Client: The target is an ATP-binding protein from Alcaligenaceae.

Target sequence: MPDSHDTLALPADLGAIPLALQWIEDLAERLGWPPRVTFGLTLSLDEALTNVVTYAFDPPGPGTPAITVSCQADDTRVKIELRDNGRPYDPTAGNPPSLVACLDEAQVGGHGVRLMRHYLDTLDYQHQDGWNCLTLVMTIA

Starting binder: MSKLEKIVARIKKKYGLTEEPKKQEDNDNYYFRFPLKGNRSVYLVFDKETEEAFIYLSKRKGDNQ

Consultant: Every structure and binding effect here is a computational prediction, not a measurement.

Client: Does L44I leave the binder's affinity intact?

Consultant: Yes, predicted affinity is intact. Binder Leu44, on strand 3, only grazes target Phe39, and isoleucine does likewise. The parent, meaning the best design so far, stays unchanged.

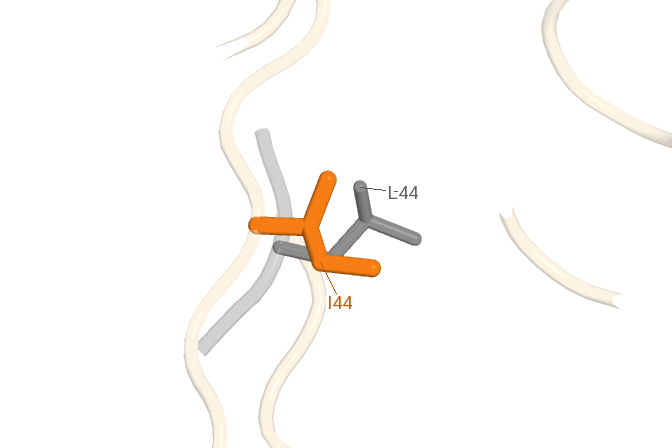
L44I, with the old side chain gray and the new one orange; target residues, blue in close-ups, are too distant to appear here. These views use one predicted model apiece and draw its polar contacts as dashes; the description keeps to bonds found in a majority of the models.

Client: Any binding penalty from N39F?

Consultant: None; it's a predicted bonus. Binder Asn39, on strand 3, hydrogen-bonds to the backbone of target Leu14 and rests against Pro18. Phenylalanine gives up that bond but covers target Leu14, Gly15 and Pro18. This nonpolar patch probably suits a ring better than an amide. N39F joins the parent.

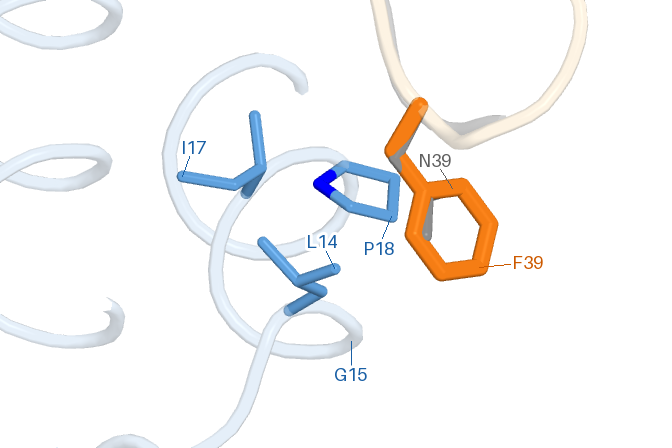
N39F beside target Leu14, Gly15, Ile17 and Pro18.

Client: Does K22N+Y43T+V45I reduce binding to the target?

Consultant: Yes, it sharply reduces predicted binding, and no reliable bound arrangement emerges. In the parent, Tyr43 on strand 3 lies against target Phe39, Thr42, Leu43 and Asp46, hydrogen-bonding to the last. Binder Val45 also meets target Phe39, while Lys22 only brushes target Glu25. Threonine cannot match tyrosine's reach, making it the likeliest culprit, though the replacements aren't separated.

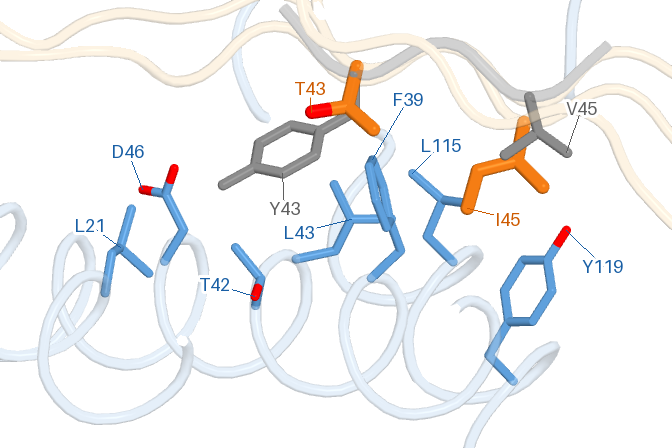
Y43T+V45I near target Phe39, Thr42, Leu43 and Asp46.

Client: What's V45L+E51A+Y56K likely to do to binding?

Consultant: Likely diminish it. Binder Tyr56, on strand 4, contacts target Leu43, Gly112 and Leu115 and hydrogen-bonds to Glu47. Lysine keeps Leu43 and forms a salt bridge with Glu47, but loses the others. Binder Leu45 reaches target Leu115 as well as Phe39, position 51 makes no lasting contact, and the binder shifts. Losing the ring may outweigh the new charge pair, but I can't assign blame.

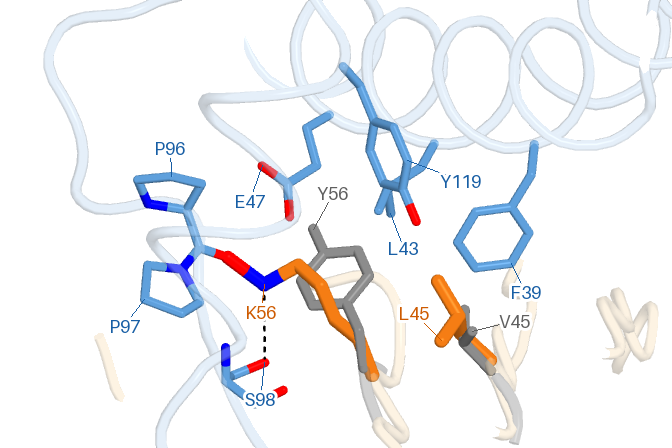
V45L+Y56K near target Phe39, Leu43, Glu47 and Tyr119.

Client: If we introduce R10H, should we expect the binder to improve?

Consultant: No, expect no meaningful change. Binder Arg10, on helix 1, forms salt bridges with target Asp104 and Glu105, whereas histidine holds no stable contact. Those bridges seem to add little, perhaps because water competes for the charges.

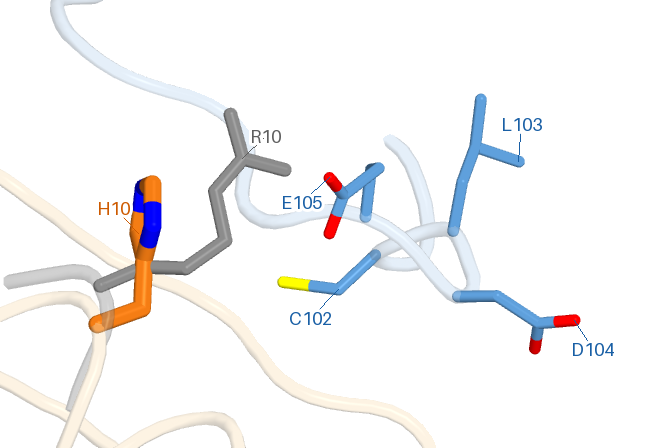
R10H beside target Cys102, Leu103, Asp104 and Glu105.

Client: Does K6R+F39G+V45A leave affinity intact?

Consultant: No, predicted affinity drops. Glycine at binder position 39 abandons target Leu14, Gly15 and Pro18 and merely skims Ile17. Binder Ala45 still meets target Phe39, while Arg6 loses lysine's faint touch on target Glu105. The salt bridge from binder Lys61 to target Asp58 also disappears. Removing the helpful phenylalanine is a plausible cause, though not an isolated one.

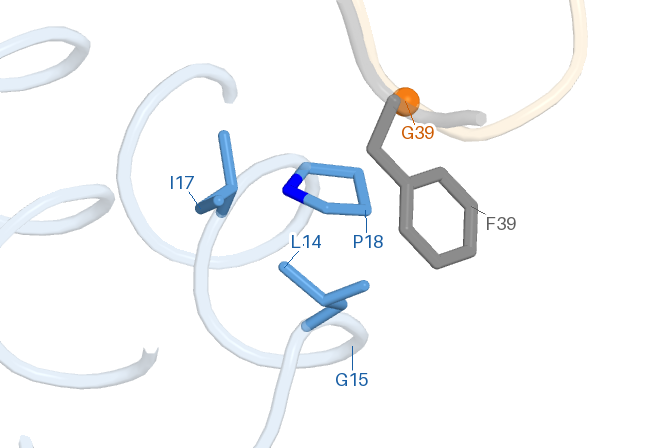
F39G beside target Leu14, Gly15, Ile17 and Pro18.

Client: Any binding penalty from Y15I?

Consultant: Yes, a predicted penalty. Neither residue at this binder loop position steadily contacts the target, yet binder Tyr43 loses its contact with target Thr42. Tyr15 might support the binder's shape; its direct contacts offer no explanation.

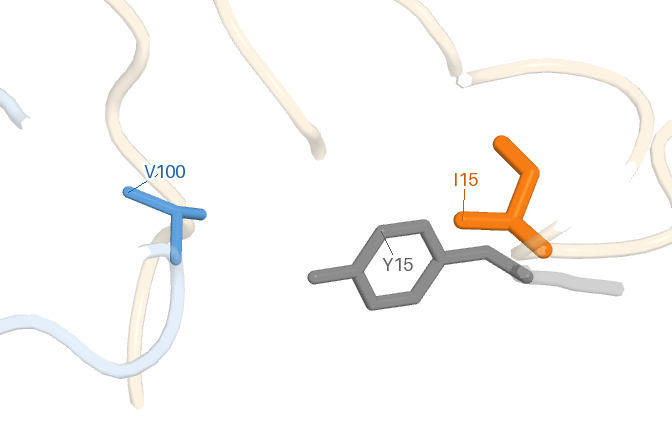
Y15I near target Val100.

Client: Does V45D reduce binding?

Consultant: No, it increases predicted binding. Binder Val45 simply rests against target Phe39. Aspartate keeps that contact and adds a salt bridge with target Arg36 and a hydrogen bond to Tyr119. A carboxylate apparently satisfies polar neighbours that valine cannot use. V45D is carried forward.

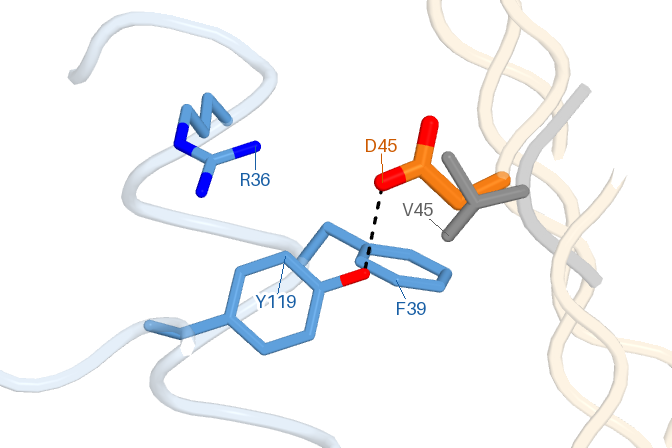
V45D among target Arg36, Phe39 and Tyr119.

Client: What's R10V+R33Y+I55N likely to do to binding?

Consultant: Likely weaken it. Binder Arg33, on strand 2, leans on target Leu21 and pairs with Glu25; tyrosine keeps neither contact. Binder Val10 loses arginine's bridge to target Asp104. On strand 4, Ile55 sits against target Ala106, whereas polar asparagine only brushes it and nearby nonpolar residues. Since R10H is tolerated, I suspect positions 33 and 55.

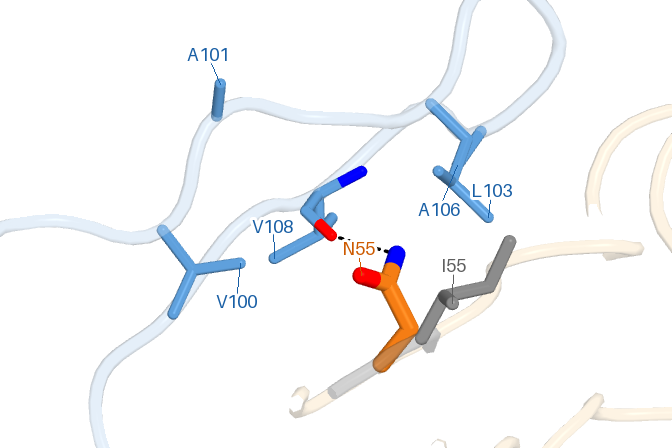
I55N near target Val100, Leu103, Ala106 and Val108.

Client: If we introduce K3L, should we expect an improvement?

Consultant: No, expect a decline. Neither lysine nor leucine at this position in the binder's helix makes a persistent target contact, so the interface doesn't account for the result.

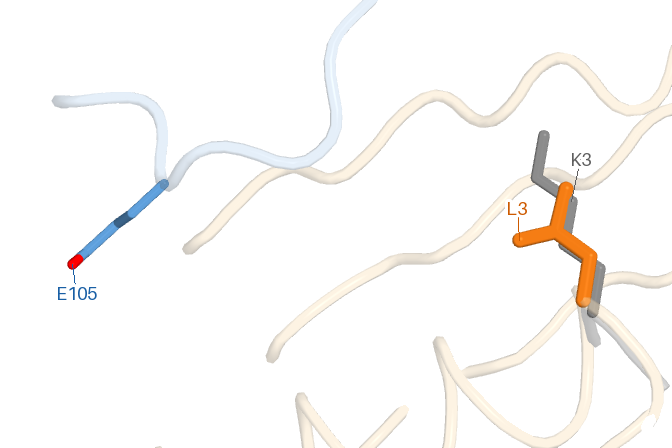
K3L near target Glu105.

Client: Does D26I leave affinity intact?

Consultant: No, predicted affinity falls steeply. Binder Asp26, on strand 1, touches target Pro35, and isoleucine adds Pro34. However, binder Gln24 loses target Thr38, and binder Asp45 loses its bridge to target Arg36. The branched, uncharged side chain may unsettle this region, costing more than the added packing returns.

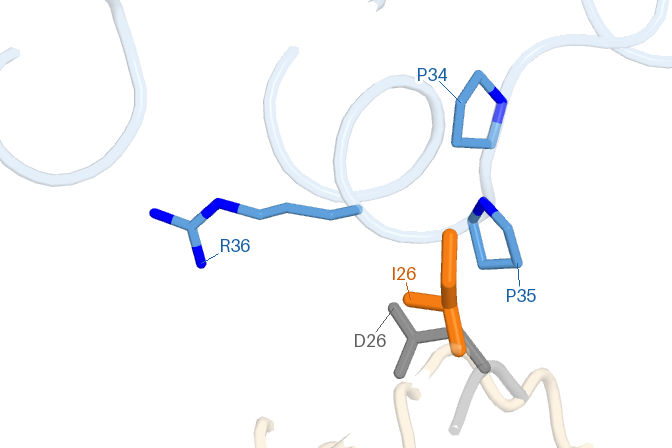
D26I beside target Pro34, Pro35 and Arg36.

Client: Any binding penalty from K3Y+Y56V+K59L?

Consultant: Yes, a large predicted penalty. Binder Val56 retains tyrosine's contacts with target Leu43 and Leu115 but cannot hydrogen-bond to Glu47. Binder Tyr3 makes no steady contact. Loop residue Leu59 skims target Thr50, as lysine does, along with Gln107 through Gly109. The missing hydrogen bond may matter, but position 3 is also sensitive on its own.

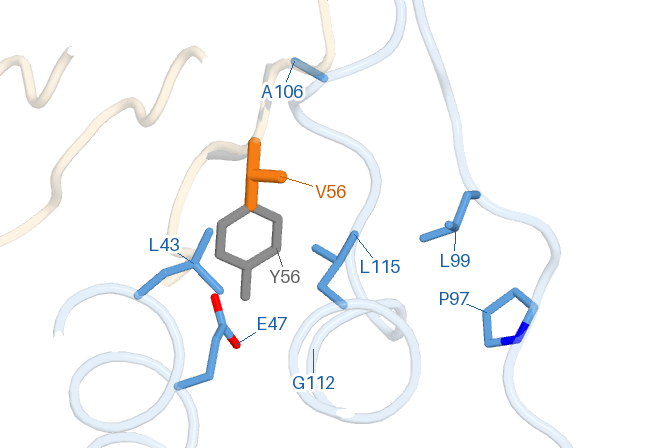
Y56V near target Leu43, Glu47, Gly112 and Leu115.

Client: Does A9E reduce binding?

Consultant: No, predicted binding holds. Position 9, on the binder's helix, doesn't engage the target as alanine or glutamate, which may be why the added charge is tolerated. The parent keeps alanine.

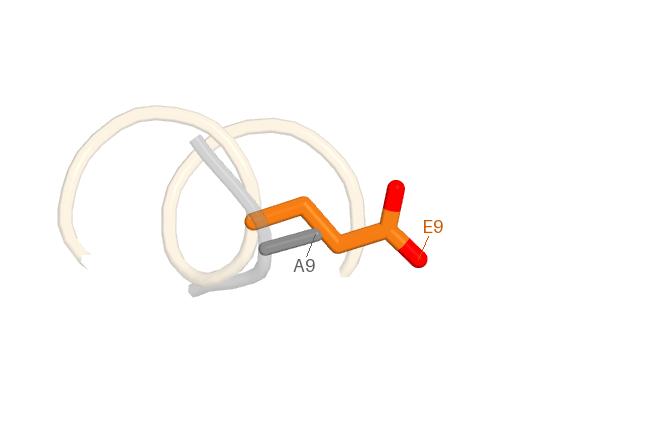
A9E, with no target residue near enough to draw.

Client: What's R60T likely to do to binding?

Consultant: Likely nothing. Binder Arg60 reaches from a loop to target Leu14, and the shorter threonine lets go. That contact looks dispensable, but with no gain the candidate isn't adopted.

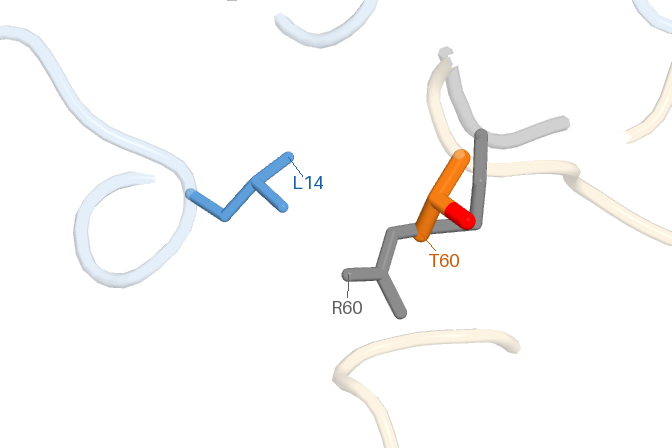
R60T near target Leu14.

Client: With E52L, should we expect the binder to improve?

Consultant: No, expect about the same. Binder Glu52, on strand 4, has no regular partner, while leucine settles against target Leu103. An extra hydrophobic contact apparently isn't enough here, and the parent stands.

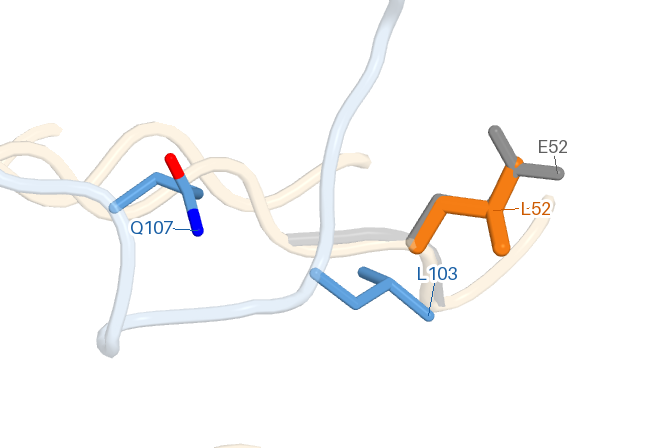
E52L beside target Leu103 and Gln107.

Client: Does E25Q+S41N+F54L leave affinity intact?

Consultant: Predicted affinity actually increases. Binder Ser41, on strand 3, hardly reaches target Leu21 and Asp46, whereas the longer asparagine hydrogen-bonds to Asp46. On strand 4, Leu54 nestles against target Leu115, where the parent's Phe54 has no stable contact. Binder position 25 grazes target Pro35 either way. Both new contacts could contribute, and all three replacements enter the parent together.

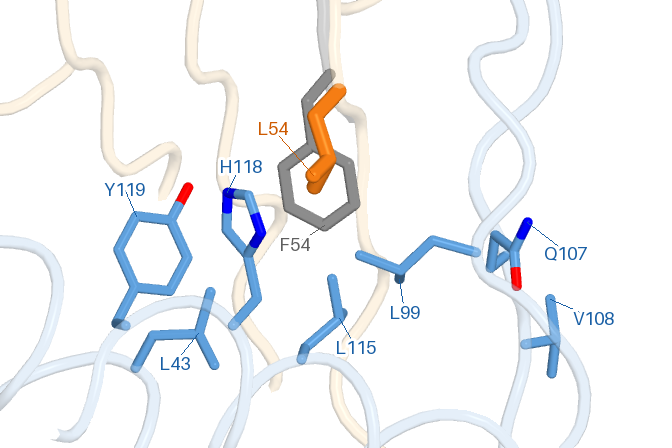
F54L near target Leu43, Leu115, His118 and Tyr119.

Client: Any binding penalty from R33L+Y43W+D45P?

Consultant: Yes, a severe predicted penalty, with no trustworthy model of the complex. The candidate removes binder Arg33's bridge to target Glu25, Tyr43's hydrogen bond to target Asp46, and Asp45's to target Tyr119. Tryptophan may also be too bulky, and proline tends to disrupt strands. Any of these could be responsible.

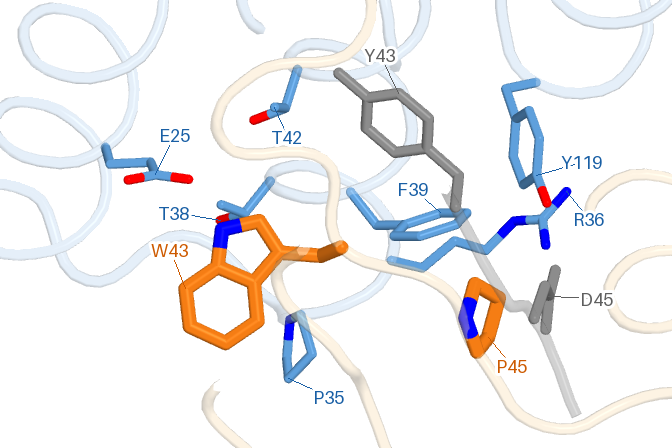
Y43W+D45P laid onto the parent's pose, near target Arg36, Phe39, Thr42 and Tyr119.

Client: Does K3R reduce binding?

Consultant: No, modelled binding holds, and the parent is retained. Both side chains just brush target Leu103. Elsewhere, binder Tyr56 gains contact with target Leu43, while binder Ile55 loses a backbone hydrogen bond to target Gln107. Given the declines in candidates carrying leucine or tyrosine here, position 3 may prefer a positive charge.

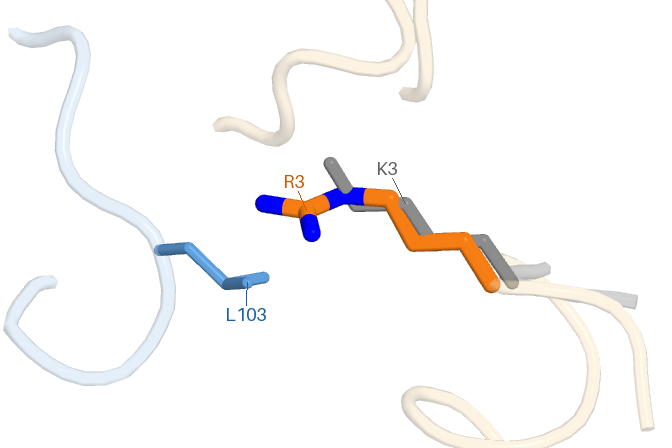
K3R near target Leu103.

Client: Which design is best overall?

Consultant: The one carrying E25Q+N39F+S41N+V45D+F54L, which is predicted to bind far better than the start, with a confidently modelled interface.

Its sequence: MSKLEKIVARIKKKYGLTEEPKKQQDNDNYYFRFPLKGFRNVYLDFDKETEEALIYLSKRKGDNQ

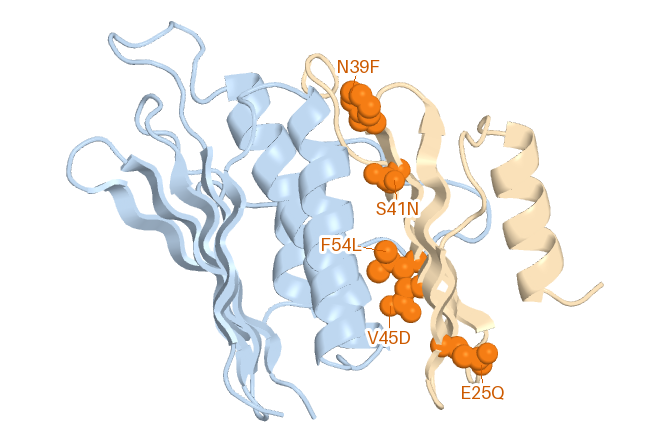
The final complex, with the target pale blue, the binder pale orange and side chains that differ from the start as orange spheres.

Client: So what does this target want from a binder?

Consultant: The predictions favor strands that combine nonpolar packing with well-placed polar groups. The clearest evidence, from single replacements, supports phenylalanine at binder position 39, over target Leu14, Gly15 and Pro18, and aspartate at 45, against target Phe39 and Tyr119. Its bridge to target Arg36 doesn't persist in the final model.

Combined replacements suggest keeping binder Tyr43 and Asn41 for target Asp46, Tyr56 for target Glu47 and Leu115, and Arg33 for target Glu25. They also point to aliphatic side chains at binder positions 54 and 55, facing target Leu115 and Ala106. The backbones of binder Ile55 and Leu57 hydrogen-bond to target Gln107, so that strand's geometry is probably worth preserving.

The predictions disfavor D26I strongly, and also K3L and Y15I, although those two positions scarcely contact the target. Every candidate replacing binder Tyr43 or Tyr56 fares worse, always alongside other changes. Added hydrophobicity is no general remedy: it is favored at binder position 39, neutral at 52 and costly at 3 and 26.